Scientist: The target is a DUF2190 family protein: MAMKTVKDSNLPIFVKQVEVPAGTKTGAFVVVGSIRGLAIQDARVGENGKSYVTVDTAAYIRIDGVAEAFAVGAPVYVKTDGSFTGTATGNTAVGYTDREKPAVAGKLFVQLTPGVTA

The starting nanobody, numbered sequentially along its chain, is: EVQLVESGGGLVQPGGSLRLSCAASGRTSSTIGMGWYRQAPGKGRELVAGILIIGGRTGYADSVKGRFTISRDNAKNTLYLQMNSLRPEDTAVYYCAFSVRREDDGEYYIKQYWGQGTLVTVSS

Backbone model:
């Protein structure tokens, strides 16, 4: 069976506008309901007077200093302090890692997954 | 770099109140979230309260809900923990932590920074 590759296009399927506090900067990590990702621009004021950023919900990110071990394909969660863990309970799913990581402080790589999560 | 200094710990009677402060300095403009952890003797470090910068979502450990309040002052780059109705089991070293997005050699990453801790003792 031949699979056609969908070419990466100008479609903004992974980019969402999200209301944020004024002064929010590029690189902020956004968690608003099921929307999770990195701000790719500084906040701009919309016509309604509220501030918005564009969020990349499918970014590939690196997290340093993570001591927890991860298997390839393991889900990754963000805690309410903005740190990351492999523990689901009480935390918000953000994506998965595509790389094994041993149980020593080091780099965790995360593929953010857009959409509704548990 | 980011440097965090906690203050406000001390000895307090059960039922009393304390307010912890965490002064942050250095490159904090890309902070994602902040939290207070505690570590009692012989126990692991646990997150007791956290706040995400975007969305303002806060979270508390069940053991402190209704008694502790996390807050921040962006102008002073300071994180607070208001601790009310303190109990002997709240005795611990309290640490603040910031999760900060960094850029190094054109790569972006997220790193957690820690303070040195401040001791809270709740006893008669």

Colleague: All structures and outcomes here come from comparing computed predictions, not from measurements.

Scientist: The first step changes the binder's CDR2 with Leu52→Ser + Ile54→Leu. What happens?

Colleague: Leu52 rests against target Val31 and Thr80, with a backbone hydrogen bond to the latter, while Ile54 nestles among target Val20, Thr24, Ala28 and Val30. The pair ranks worse than the start, and no reliable binding pose emerges. Serine may give up useful nonpolar contact, or leucine may fit less snugly, but the two effects cannot be separated.

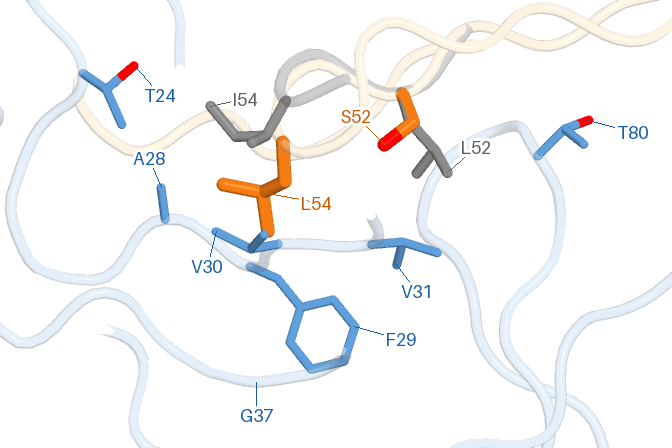
Leu52→Ser + Ile54→Leu is overlaid on the earlier pose near target Val30, Val31 and Thr80, with old side chains gray, new ones orange and target residues blue. Only one of the repeated predictions is pictured each time, with dashes for its possible hydrogen bonds; the description keeps to bonds found in a majority of the models.

Scientist: What about Tyr109→Trp in CDR3?

Colleague: Tyr109 lies against target Arg62 and Asp64. Tryptophan scores below it, so the start remains the running best. The new contacts are uncertain, but a double ring without a hydroxyl may suit this charged pair less well.

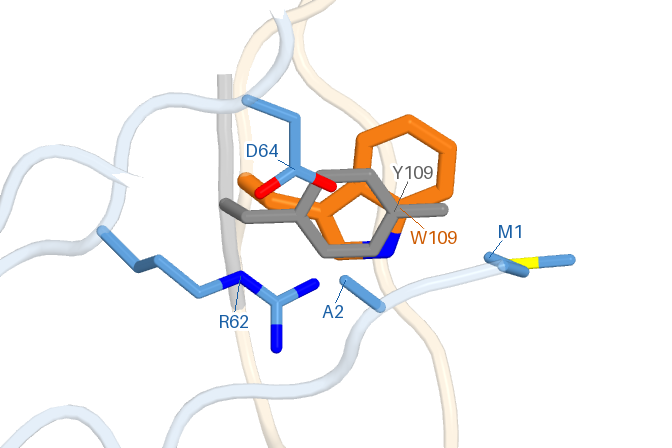
Tyr109→Trp is shown beside target Arg62 and Asp64.

Scientist: And Ser99→Tyr, also in CDR3?

Colleague: Ser99 hydrogen-bonds to the target backbone at Asp81, Gly82 and Ser83, sitting close against Gly82. The change is predicted to diminish binding and is dropped. The variant cannot be placed confidently, probably because a ring cannot fit where serine reaches the backbone.

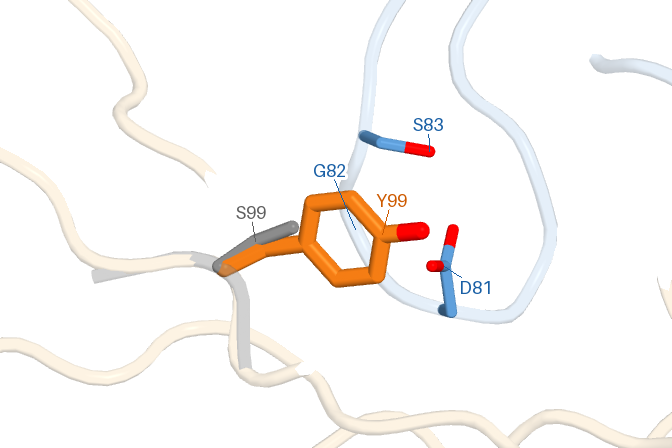
Ser99→Tyr is overlaid on the earlier pose by target Asp81, Gly82 and Ser83.

Scientist: How does Gly50→Ser + Ser99→Lys fare?

Colleague: Gly50, in CDR2, grazes target Thr80 and Asp81, on the same turn that Ser99 holds. This variant ranks worse than the start and has no dependable pose. Lysine can donate hydrogen bonds but may be too long for this spot, though the serine at 50 could also contribute.

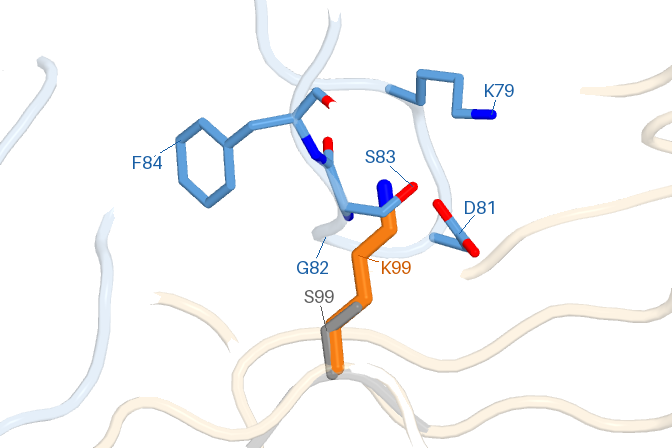
Ser99→Lys is overlaid on the earlier pose near target Asp81, Gly82 and Ser83.

Scientist: What does Tyr109→Glu do?

Colleague: It puts an acid in place of the ring lying on target Arg62 and Asp64. The result is expected to be a weaker binder, so tyrosine stays. Its placement is unresolved. Glutamate might attract the arginine, but it could repel the aspartate and offers less surface for packing.

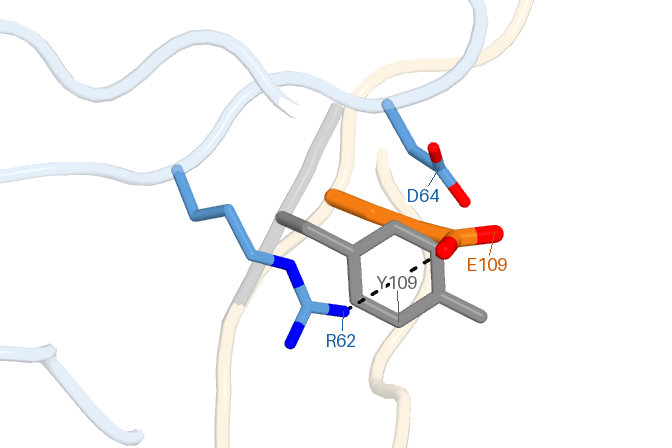
Tyr109→Glu appears with target Arg62 and Asp64.

Scientist: And next door, Tyr108→Trp?

Colleague: Tyr108 only brushes target Arg62. Tryptophan ranks better, and this design becomes the running best. The new ring makes just glancing contact with target Thr5 and Arg62, so the contacts do not explain the gain.

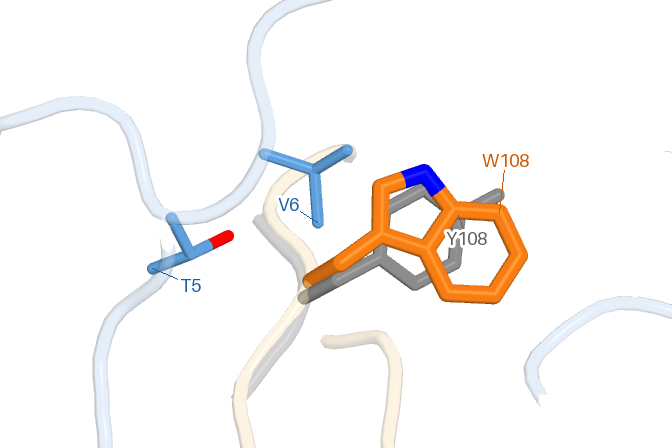
Tyr108→Trp is shown near target Thr5 and Val6.

Scientist: What comes of Met34→Asn + Gly35→His in CDR1?

Colleague: Met34 shares a backbone hydrogen bond with target Asp81, which Gly35 lightly touches. The pair scores far below the running best, with no trustworthy pose. Histidine adds a ring where there was no side chain and may crowd the target's turn, while losing methionine could unsettle the binder's own fold.

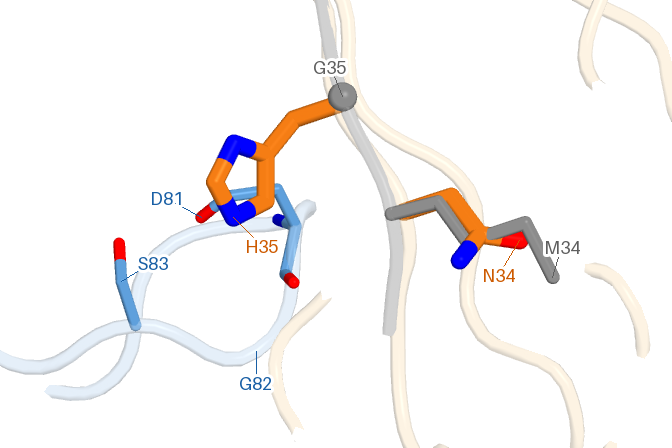
Met34→Asn + Gly35→His is overlaid on the earlier pose beside target Asp81, Gly82 and Ser83.

Scientist: How about Ile54→Thr + Ser99→Arg?

Colleague: Ile54 covers the nonpolar patch around target Val20 and Val30, and Ser99 bonds to the target backbone around Gly82. Together the changes are predicted to diminish binding greatly and are discarded. No clear arrangement emerges. Arginine is another long replacement for a short serine, and threonine brings polarity to a greasy patch, so either could be responsible.

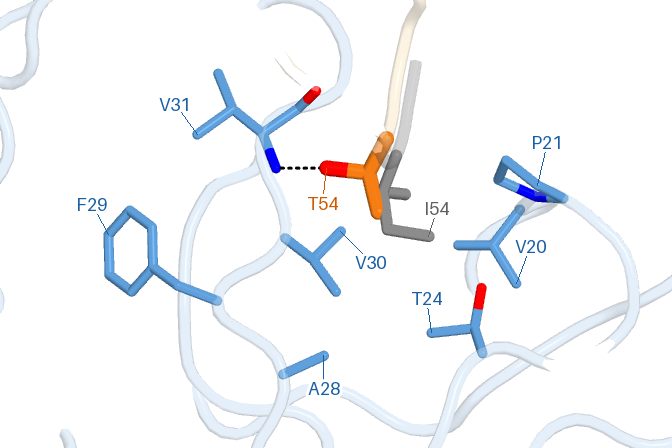
Ile54→Thr is shown among target Val20, Thr24, Ala28 and Val30.

Scientist: And Ser99→Leu + Ile110→Tyr?

Colleague: Besides that same serine, this step changes CDR3's Ile110, which pairs its backbone with target Arg62 and Asp64 and packs against target Ile63 and Phe84. It ranks far worse than the running best, leaving the contacts uncertain. Leucine's side chain cannot replace serine's hydrogen bonds, and tyrosine may overfill the isoleucine's site.

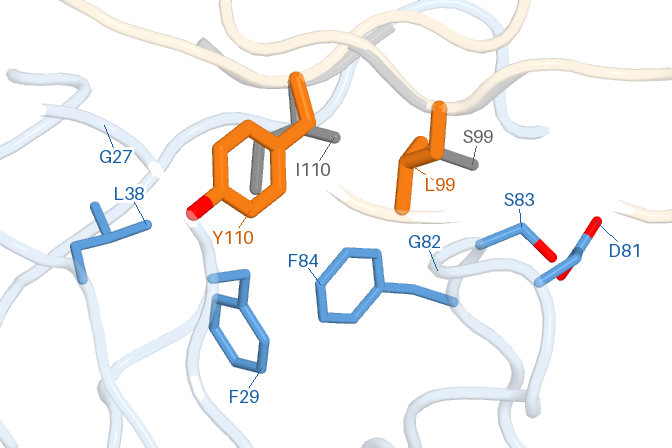
Ser99→Leu + Ile110→Tyr is overlaid on the earlier pose near target Phe29, Gly82 and Phe84.

Scientist: What happens with Gly33→Asn + Ile51→Phe?

Colleague: Gly33, in CDR1, skims target Asp81 and Gly82, and Ile51, in CDR2, bonds backbone to backbone with target Thr80. This is expected to be a much weaker binder and is set aside. Without a settled pose, I can only infer that extra bulk at either position disturbs the close approach to the turn.

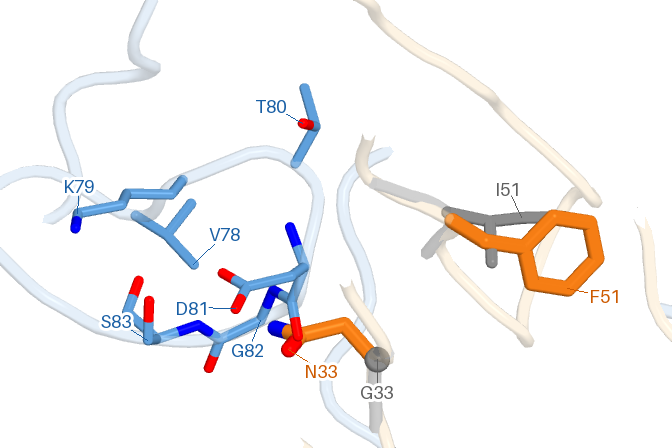
Gly33→Asn + Ile51→Phe is overlaid on the earlier pose by target Thr80, Asp81 and Gly82.

Scientist: And Leu52→Tyr + Tyr109→Glu?

Colleague: Leu52 contacts target Val31 and Thr80, and Tyr109 covers target Arg62 and Asp64. The combination scores far below the running best and cannot be positioned reliably. The glutamate is already unfavorable alone, and tyrosine may fit leucine's space poorly.

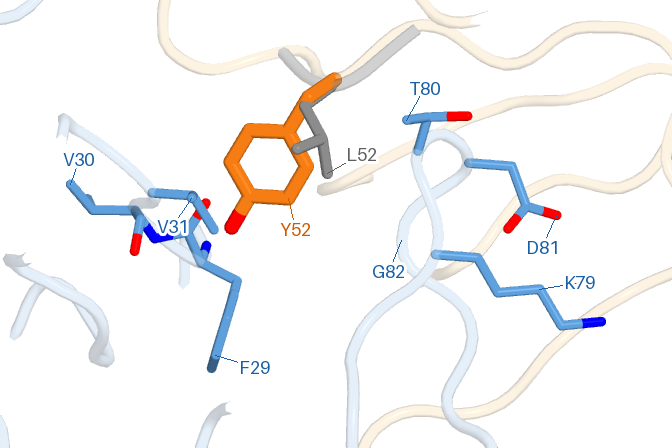
Leu52→Tyr is overlaid on the earlier pose near target Val31 and Thr80.

Scientist: What about Gly35→His + Ile51→Val?

Colleague: Gly35 sits just within reach of target Asp81, and Ile51 makes its backbone bond to target Thr80. The variant ranks far worse, so the running best stands. Its pose is unclear. Histidine at 35 now features in two large losses, which suggests crowding there, though neither step isolates it.

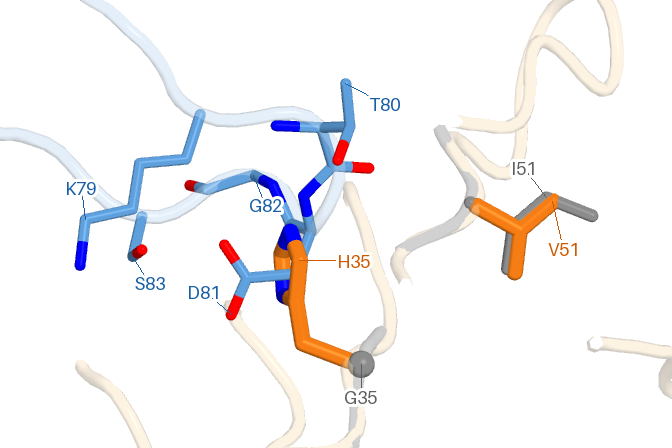
Gly35→His + Ile51→Val is overlaid on the earlier pose beside target Thr80 and Asp81.

Scientist: How does Ile54→Val + Gly55→Gln do?

Colleague: Ile54 touches target Val20, Thr24, Ala28 and Val30, while its CDR2 neighbor Gly55 hardly reaches target Val31 and Val32. The pair is predicted to boost binding, and both changes are carried forward. Val54 still meets target Val20 and Val30, and Gln55 lies against target Val32, although binder Lys111 loses contact with target Asp64. Staying nonpolar at 54 while adding surface at 55 plausibly extends the fit along this valine-rich strand.

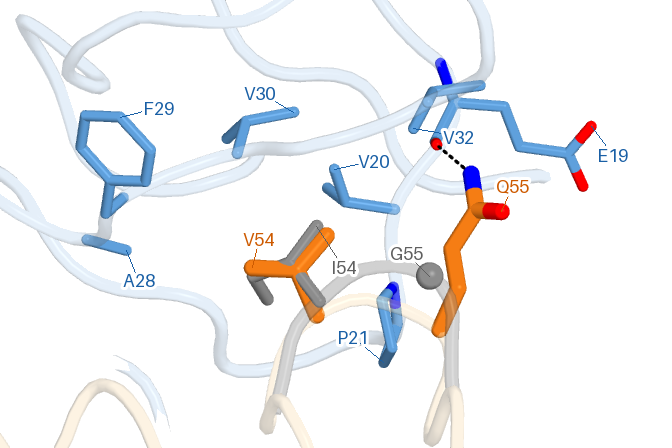
Ile54→Val + Gly55→Gln is shown with target Val20, Val30 and Val32.

Scientist: And Ser29→Tyr + Arg101→Gly?

Colleague: Ser29, in CDR1, grazes target Lys25, and Arg101, in CDR3, leans on target Gly27. This design scores above the running best and replaces it. Neither new residue holds a steady target contact. Binder Ser99 also loses its bonds to target Asp81 and Ser83, and binder Trp108 its contact with target Thr5, so the contacts leave this gain unexplained.

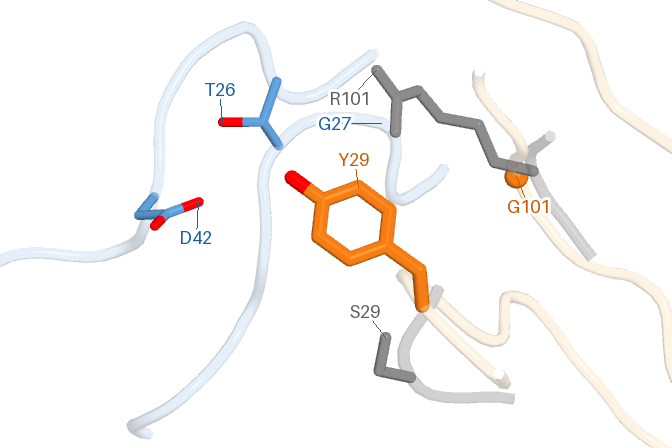
Ser29→Tyr + Arg101→Gly appears near target Thr26, Gly27 and Asp42.

Scientist: What does Gly35→Asp do?

Colleague: It replaces the glycine that brushes target Asp81. A much weaker binder is expected, so glycine stays. There is no convincing pose. The two acids may repel, but crowding would account for both this result and the histidine variants.

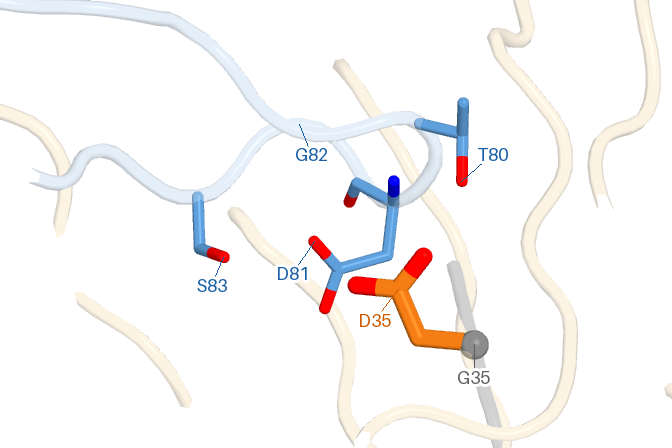
Gly35→Asp is overlaid on the earlier pose by target Thr80, Asp81 and Gly82.

Scientist: And Ile32→Phe + Ile51→Val?

Colleague: Ile32, in CDR1, rests on target Phe29 and Gly82, and Ile51 has the backbone bond to target Thr80. The pair ranks better and is kept. Phe32 retains both contacts and adds target Ala28, while Val51 preserves the bond. Binder Ser99 regains its bonds to target Asp81 and Ser83, and binder Ile110 now reaches target Phe29. The ring may fill this nonpolar area more fully, though neither change is isolated. Valine's presence here also points toward histidine as the trouble in Gly35→His + Ile51→Val.

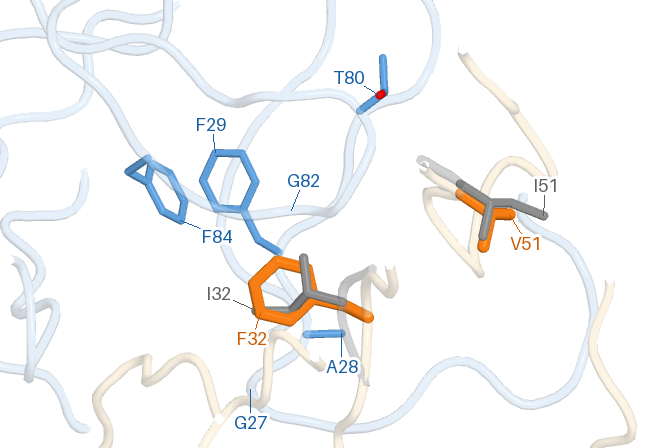
Ile32→Phe + Ile51→Val is shown with target Ala28, Phe29, Thr80 and Gly82.

Scientist: Which design is best overall?

Colleague: The one carrying Ser29→Tyr + Ile32→Phe + Ile51→Val + Ile54→Val + Gly55→Gln + Arg101→Gly + Tyr108→Trp, which ranks far better than the start: EVQLVESGGGLVQPGGSLRLSCAASGRTYSTFGMGWYRQAPGKGRELVAGVLIVQGRTGYADSVKGRFTISRDNAKNTLYLQMNSLRPEDTAVYYCAFSVGREDDGEWYIKQYWGQGTLVTVSS

Its interface is confidently predicted and includes contacts not seen when some changes first enter. Binder Tyr29 lies against target Lys25 and hydrogen-bonds to target Asp42. Binder Trp108 packs against target Lys4, Thr26 and Gly27, with a backbone bond to Lys4.

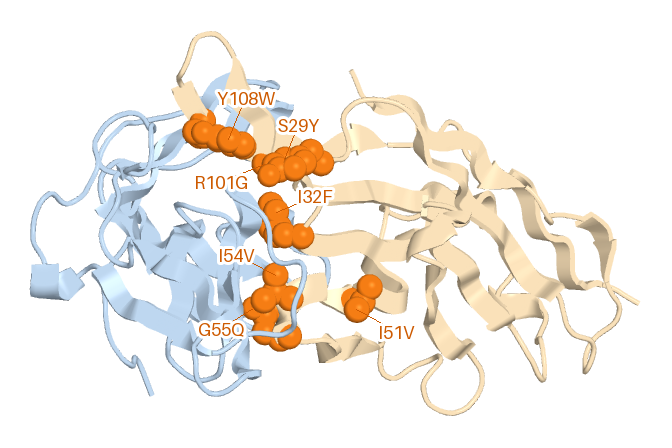
The whole final complex shows the target in pale blue and the binder in pale orange, with side chains that differ from the start as orange spheres.

Scientist: So what does this target want from a binder?

Colleague: The predictions favor a close grip on the target's turn from Lys79 to Ser83. The binder supplies backbone bonds from positions 34, 51 and 52, further hydrogen bonds from Tyr37, Ser99 and Gln112, and packing from Leu47. Small residues appear essential here, with glycine preferred at 35 and serine at 99.

Around target Val20 and the strand from Ala28 to Val32, they favor mostly nonpolar packing from binder Phe32, Leu52 and Val54, extended by Gln55, though these preferences rest on paired changes. Along target Arg62 to Asp64, the favored design keeps binder Ile110 for backbone pairing and nonpolar contact, Tyr109 across the charged pair, and Glu107 in a salt bridge with target Arg62. Tryptophan is preferred to tyrosine at binder position 108.

The predictions argue against tryptophan or glutamate at binder position 109 and, most consistently, against added bulk or charge at 35 and 99, where the binder closes around the target's turn.